Client: How does the starting antibody Fv sit on the target, an HTH hxlR-type domain-containing protein from the Asgard group?

Target: MMKRWEHIFDCLSTKGVFRIIIYLAREENPVNFSQIDKNIPSIGKQAINTATLCLILNGLVEEKREPKHNQRLLCLTPFGRRIGQYLLGLLEIQE

Starting design: VH: QVQLQQSGAELVKPGASVKISCKASGYTFTSSYMNWVKQRPGKGLEWIGQIHPGIGSTNYNGKFKGKATLTADKSSSTAYMQFSSLTSEDSAVYFCARLPRYDTPLDGYWGQGTTLTVSS VL: DIQMTQTTSSLSASLGDRVSISCRASQDIFGVLNWYQQKPDGTVKLLIHYAEKLHSGVPSRFSGSGFGTDYSLTITNLEQEDIATYFCQQMFQYPYTFGAGTKLEIK

Consultant: Every structure and outcome here is predicted, not measured. Numbering runs sequentially along each chain; H: and L: mark the binder's heavy and light chains, and target residues have no prefix.

L:Phe30 nestles against helical Arg4, Trp5, Ile8 and Phe79. L:Val32 and L:Met91 cover Pro78, L:Tyr50 hydrogen-bonds to its backbone, and L:Glu52 pairs with Arg82. On the target's strands, H:Arg101 and L:Tyr94 engage Glu62, and H:Asn59 bonds to Lys64.

Client: Does H:Arg101→Tyr make it bind better?

Consultant: No, predicted binding stays about the same. This CDR-H3 position keeps touching Pro78 but loses its Glu62 salt bridge and Leu76 backbone bond, suggesting both are dispensable. The starting design remains the incumbent.

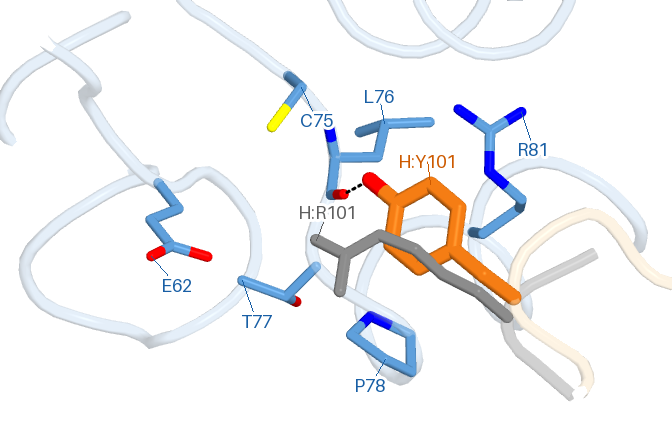
H:Arg101→Tyr near Glu62, Leu76 and Pro78, with the old side chain gray, the new one orange and target residues blue. Each close-up shows one of several predicted models, with close polar atoms joined by dashes; the text counts only contacts that most of the models share.

Client: Do H:Ser57→Gly and L:Phe30→His reduce binding?

Consultant: Yes, sharply in the prediction, leaving no reliable pose. H:Ser57 only grazes Lys64, whereas L:Phe30 in CDR-L1 covers a largely hydrophobic patch. Polar histidine is the likelier culprit, though the pair isn't separated.

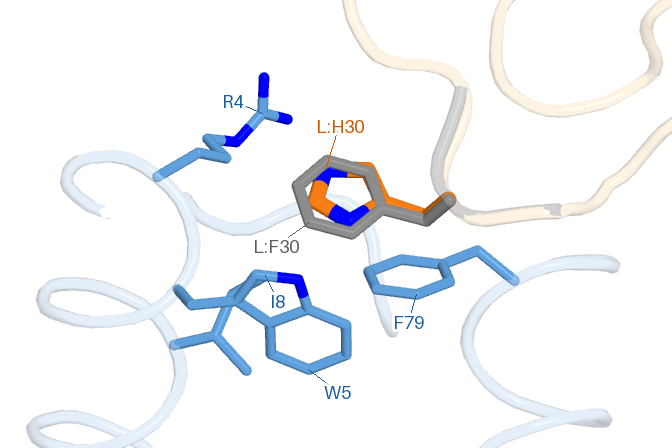
L:Phe30→His overlaid on the earlier pose, with Arg4, Trp5, Ile8 and Phe79.

Client: H:Asn59→Ser: good idea or bad?

Consultant: Neither, really. Modelled binding holds steady. Serine preserves this CDR-H2 hydrogen bond to Lys64, so either small polar side chain seems adequate. The incumbent stays.

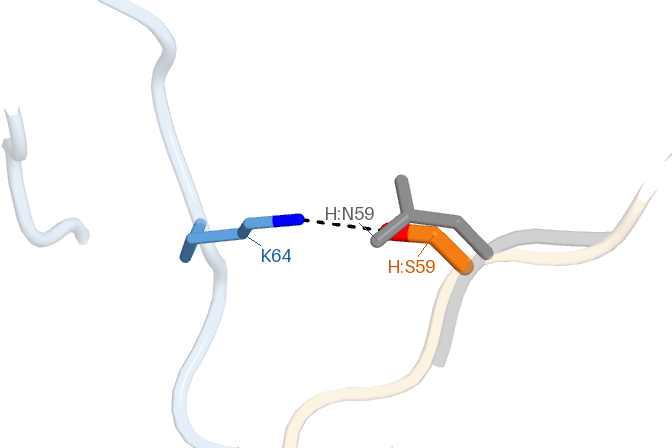
H:Asn59→Ser beside Lys64.

Client: Would H:Tyr102→Phe with L:Tyr50→Asn be a step backward?

Consultant: No, computationally it's more like standing still. H:Phe102 loses the bond to Glu28's backbone but rests against Glu28 and Arg81. L:Asn50 gives up the Pro78 bond while touching Arg82 and making a main-chain bond to it. A new bond from H:Tyr33 to Lys64 may compensate. Neither mutation is kept.

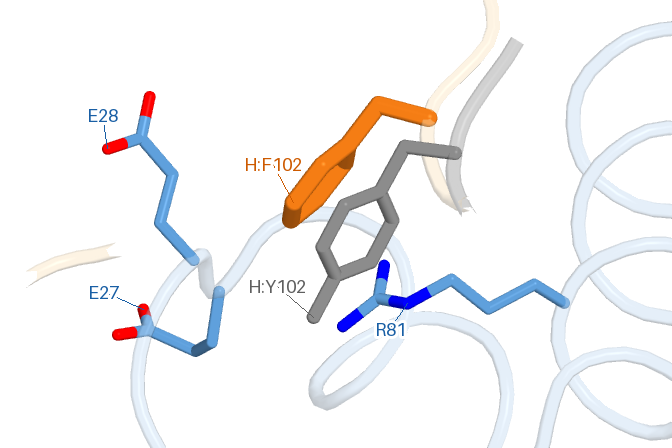
H:Tyr102→Phe with Glu27, Glu28 and Arg81.

Client: Does L:Phe30→Trp reduce affinity?

Consultant: No, it leaves predicted affinity about as is. Tryptophan loses Arg4 but still covers Trp5, Ile8 and Phe79, so the patch apparently accepts a larger aromatic. The incumbent keeps phenylalanine.

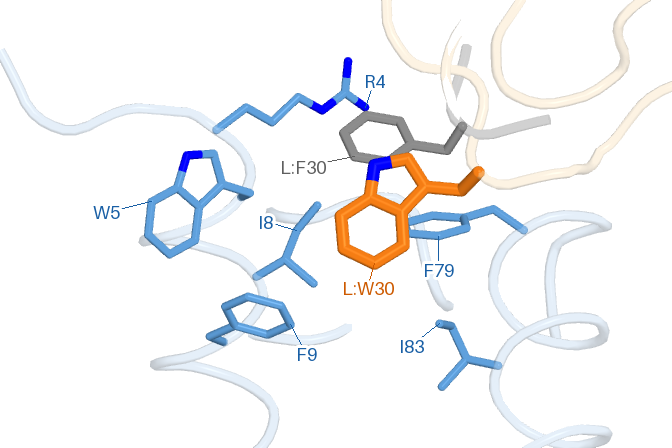
L:Phe30→Trp among Arg4, Trp5, Ile8 and Phe79.

Client: Is H:Tyr102→Phe with L:Asp28→Ser an upgrade?

Consultant: No, a large predicted downgrade, with no dependable pose. H:Phe102 is tolerated alongside L:Asn50, which casts suspicion on losing L:Asp28. Yet that aspartate merely brushes Met1, so its contacts don't explain the result.

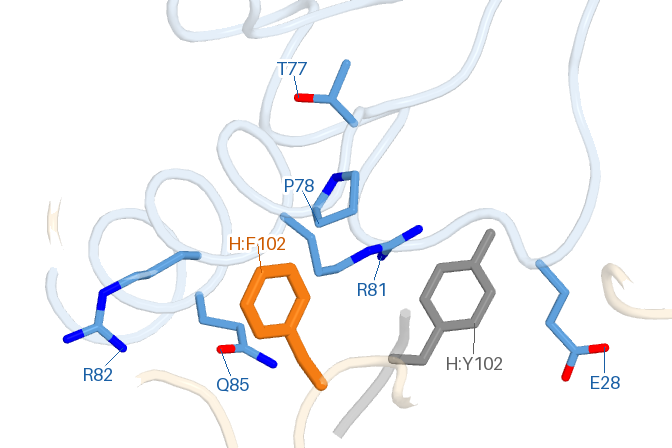
H:Tyr102→Phe overlaid on the earlier pose, near Glu28, Arg81 and Gln85.

Client: Do H:Tyr33→Gln and L:Phe92→Lys make it bind better?

Consultant: Yes, predicted binding goes up, and this variant becomes the incumbent. In CDR-H1, glutamine turns a marginal contact into a hydrogen bond to Lys64. In CDR-L3, lysine keeps the Phe79 contact but trades packing on Arg4 for a potentially repulsive approach to it. H:Ile55 also reaches Lys64, and L:Val32 reaches Arg82. The Lys64 bond is a plausible benefit, but neither mutation is isolated.

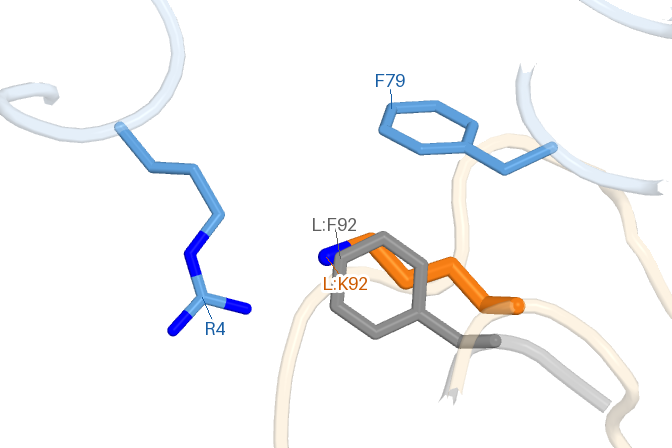
L:Phe92→Lys beside Arg4 and Phe79.

Client: Do H:Ser31→Leu and L:Val32→Phe reduce binding?

Consultant: Yes, modelled binding falls steeply and no convincing pose emerges. H:Ser31 skims Glu28 and Asn29, while L:Val32 fits against Pro78, Phe79 and Arg82. Phenylalanine may overcrowd that spot, though both mutations add bulk.

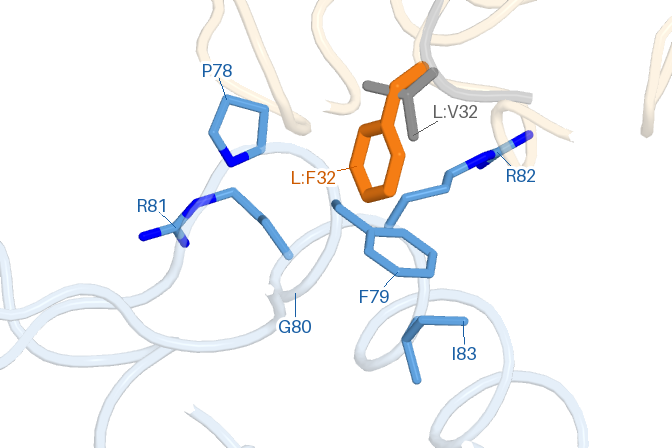
L:Val32→Phe overlaid on the earlier pose, against Pro78, Phe79 and Arg82.

Client: L:Phe30→Trp with L:Tyr94→Leu: good idea or bad?

Consultant: Bad idea; predicted binding drops heavily and the pose becomes uncertain. Tryptophan alone is neutral in the starting design, which points toward L:Tyr94 in CDR-L3. It lies against Glu62 and hydrogen-bonds to it, a bond leucine's side chain cannot make.

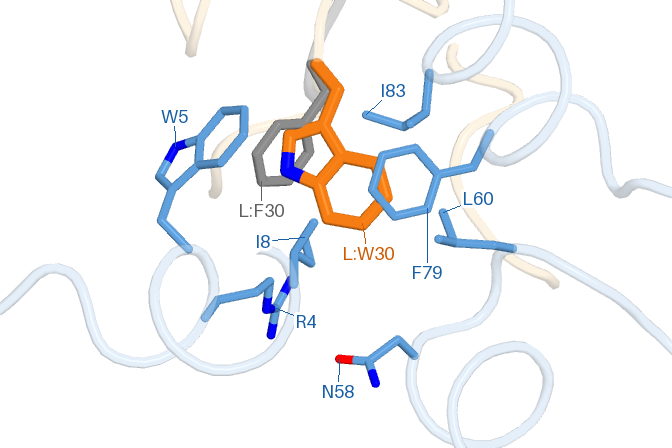
L:Phe30→Trp overlaid on the earlier pose, with Trp5, Ile8 and Phe79.

Client: Would H:Tyr102→Gly be a step backward?

Consultant: No, a predicted step forward, and the new incumbent. Glycine gives up the Glu28 backbone bond and hardly reaches Arg81 or Gln85. Meanwhile L:Tyr50 leaves Gln85, settles on Pro78 and gains a bond to Arg82's backbone. Removing the ring from CDR-H3 may let the light chain seat better, despite a few lost contacts.

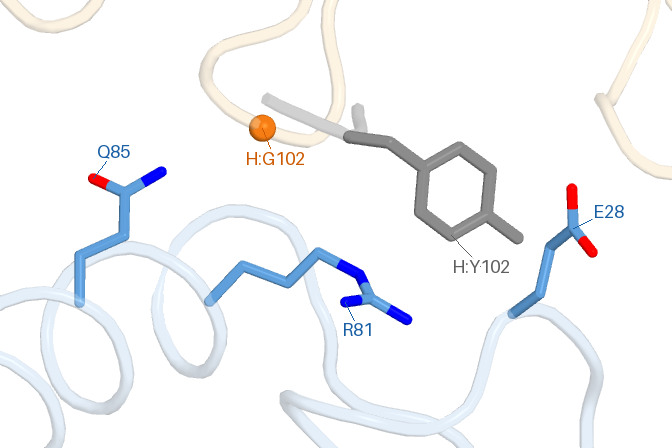
H:Tyr102→Gly near Glu28, Arg81 and Gln85.

Client: Does L:Tyr50→Ile reduce affinity?

Consultant: Yes, it greatly reduces computed affinity. Isoleucine in CDR-L2 stays with Arg82 but loses both the packing and the bond at Pro78, and H:Arg101 lets go of Leu76. Asparagine is tolerated here in the variant with H:Phe102, so either polarity matters or tyrosine counts for more once the H:102 ring is gone.

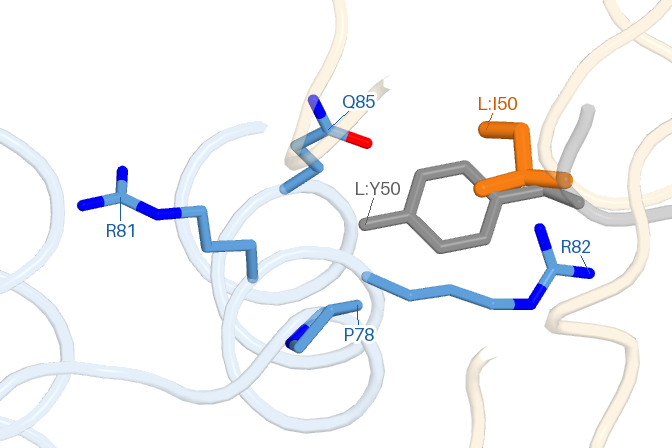
L:Tyr50→Ile with Pro78, Arg81 and Arg82.

Client: Is L:Phe30→Ile with L:Tyr94→Phe an upgrade?

Consultant: No, a major predicted downgrade, without a trustworthy pose. One mutation removes the ring beside Trp5 and Phe79, the other the hydroxyl that bonds to Glu62. Both look conservative, but either loss could be responsible.

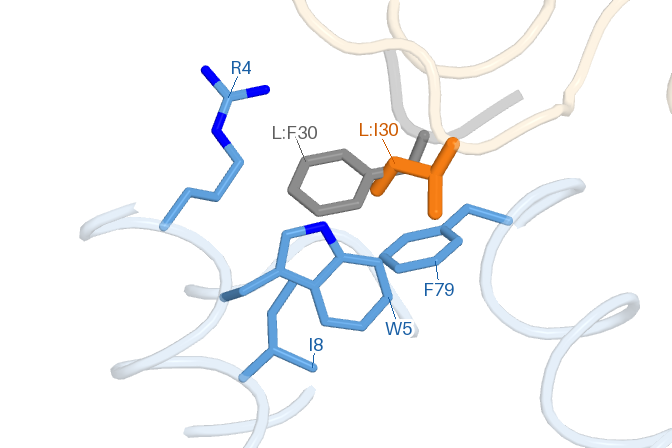
L:Phe30→Ile overlaid on the earlier pose, with Arg4, Trp5, Ile8 and Phe79.

Client: Do L:Gln93→Arg and L:Tyr94→Arg make it bind better?

Consultant: No, it is predicted to bind far worse, and no clear pose forms. L:Gln93 has no stable target contact, while L:Tyr94 holds Glu62. Arginine could in principle pair with that glutamate, but losing the ring, or adding positive charge near Arg4 and Lys64, may cost more.

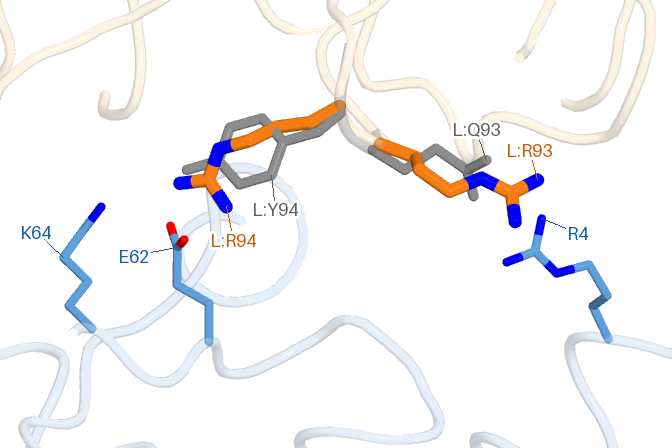
L:Gln93→Arg and L:Tyr94→Arg overlaid on the earlier pose, with Arg4, Glu62 and Lys64.

Client: Do H:His52→Tyr and H:Asn59→Gly reduce binding?

Consultant: Yes, they reduce modelled binding. Tyrosine keeps histidine's Pro30 contact and adds Lys64, but glycine drops its Lys64 hydrogen bond, and H:Gln33 and H:Ile55 lose that lysine too. New bonds around Glu28 and Asn29 apparently don't make up for this.

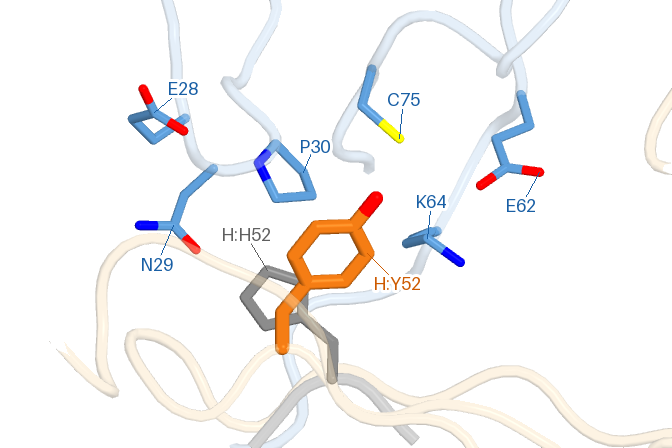
H:His52→Tyr near Pro30, Glu62 and Lys64.

Client: H:Gln33→Trp: good idea or bad?

Consultant: Bad idea; expected binding drops a long way. Tryptophan forfeits the Lys64 bond and scarcely meets Glu62 and Cys75, much like the original tyrosine. H:Thr58 picks up a main-chain bond to Lys64, but L:Tyr50 loses its Pro78 packing and Arg82 bond, suggesting the bulky ring unsettles both chains.

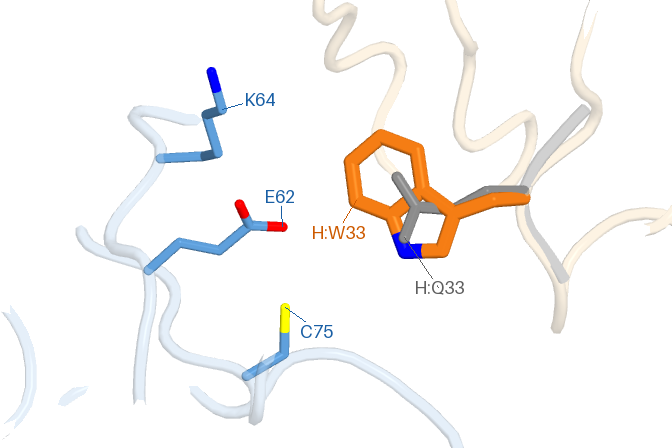
H:Gln33→Trp with Glu62, Lys64 and Cys75.

Client: Would L:Phe30→Lys be a step backward?

Consultant: Yes, predicted binding worsens severely, with no credible pose. This lone mutation replaces the ring against Trp5, Ile8 and Phe79 with a positive charge near Arg4, probably a poor match on both counts.

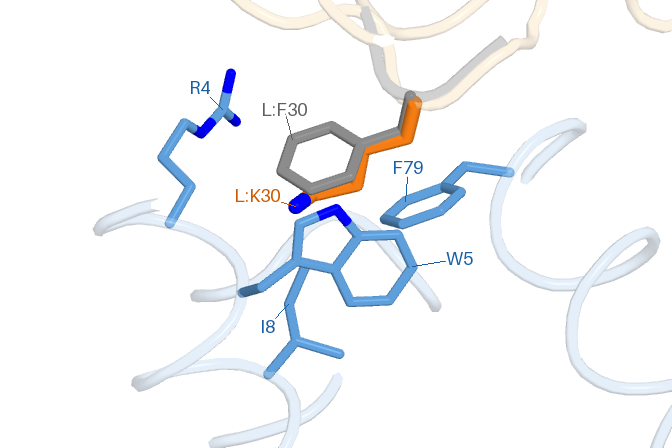
L:Phe30→Lys overlaid on the earlier pose, with Arg4, Trp5, Ile8 and Phe79.

Client: Do H:Arg101→Gln and L:Glu52→Lys reduce affinity?

Consultant: No, they raise predicted affinity, and both are kept. Glutamine abandons Glu62 and Leu76 and only skims Pro78 and Arg81. Lysine loses the Arg82 salt bridge and finds no lasting partner. Elsewhere, L:Asp28 gains a salt bridge to Arg4. That may help, but the contacts don't fully explain the gain, and neither mutation can take sole credit.

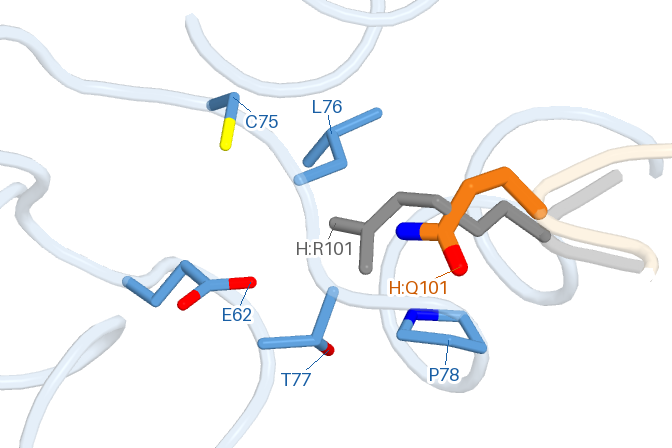
H:Arg101→Gln near Glu62, Leu76 and Pro78.

Client: Which design is best overall?

Consultant: That variant, carrying H:Tyr33→Gln, H:Arg101→Gln, H:Tyr102→Gly, L:Glu52→Lys and L:Phe92→Lys. It is predicted to bind far better than the start, with a confidently modelled interface.

Final design: VH: QVQLQQSGAELVKPGASVKISCKASGYTFTSSQMNWVKQRPGKGLEWIGQIHPGIGSTNYNGKFKGKATLTADKSSSTAYMQFSSLTSEDSAVYFCARLPQGDTPLDGYWGQGTTLTVSS VL: DIQMTQTTSSLSASLGDRVSISCRASQDIFGVLNWYQQKPDGTVKLLIHYAKKLHSGVPSRFSGSGFGTDYSLTITNLEQEDIATYFCQQMKQYPYTFGAGTKLEIK

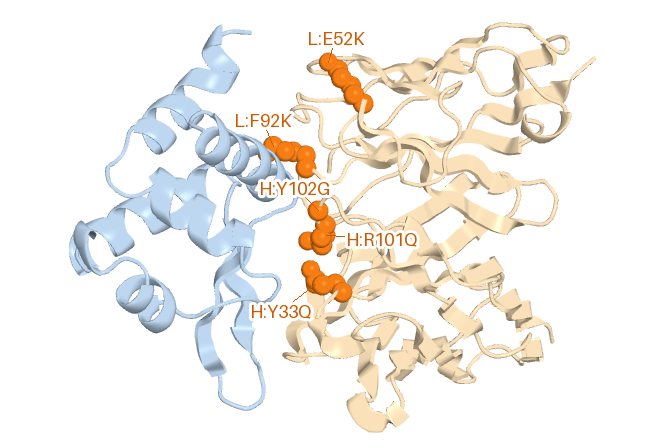
The whole final complex, with the target pale blue, the binder pale orange and side chains that differ from the start as orange spheres.

Client: So what does this target want from a binder?

Consultant: The predictions favor phenylalanine or tryptophan at L:30 against Trp5, Ile8 and Phe79, and tyrosine at L:50 along Pro78 and Arg82. Around Lys64, they favor modest polar side chains: glutamine at H:33 and asparagine or serine at H:59. On evidence from paired mutations only, they also favor keeping tyrosine at L:94 for Glu62, compact valine at L:32 and aspartate at L:28 near Arg4.

CDR-H3 needs little contact: glycine suits H:102, and the starting salt bridges from H:101 and L:52 appear expendable. Avoid lysine at L:30, isoleucine at L:50 and tryptophan at H:33, and be wary of mutations that strip Lys64 of its hydrogen bonds.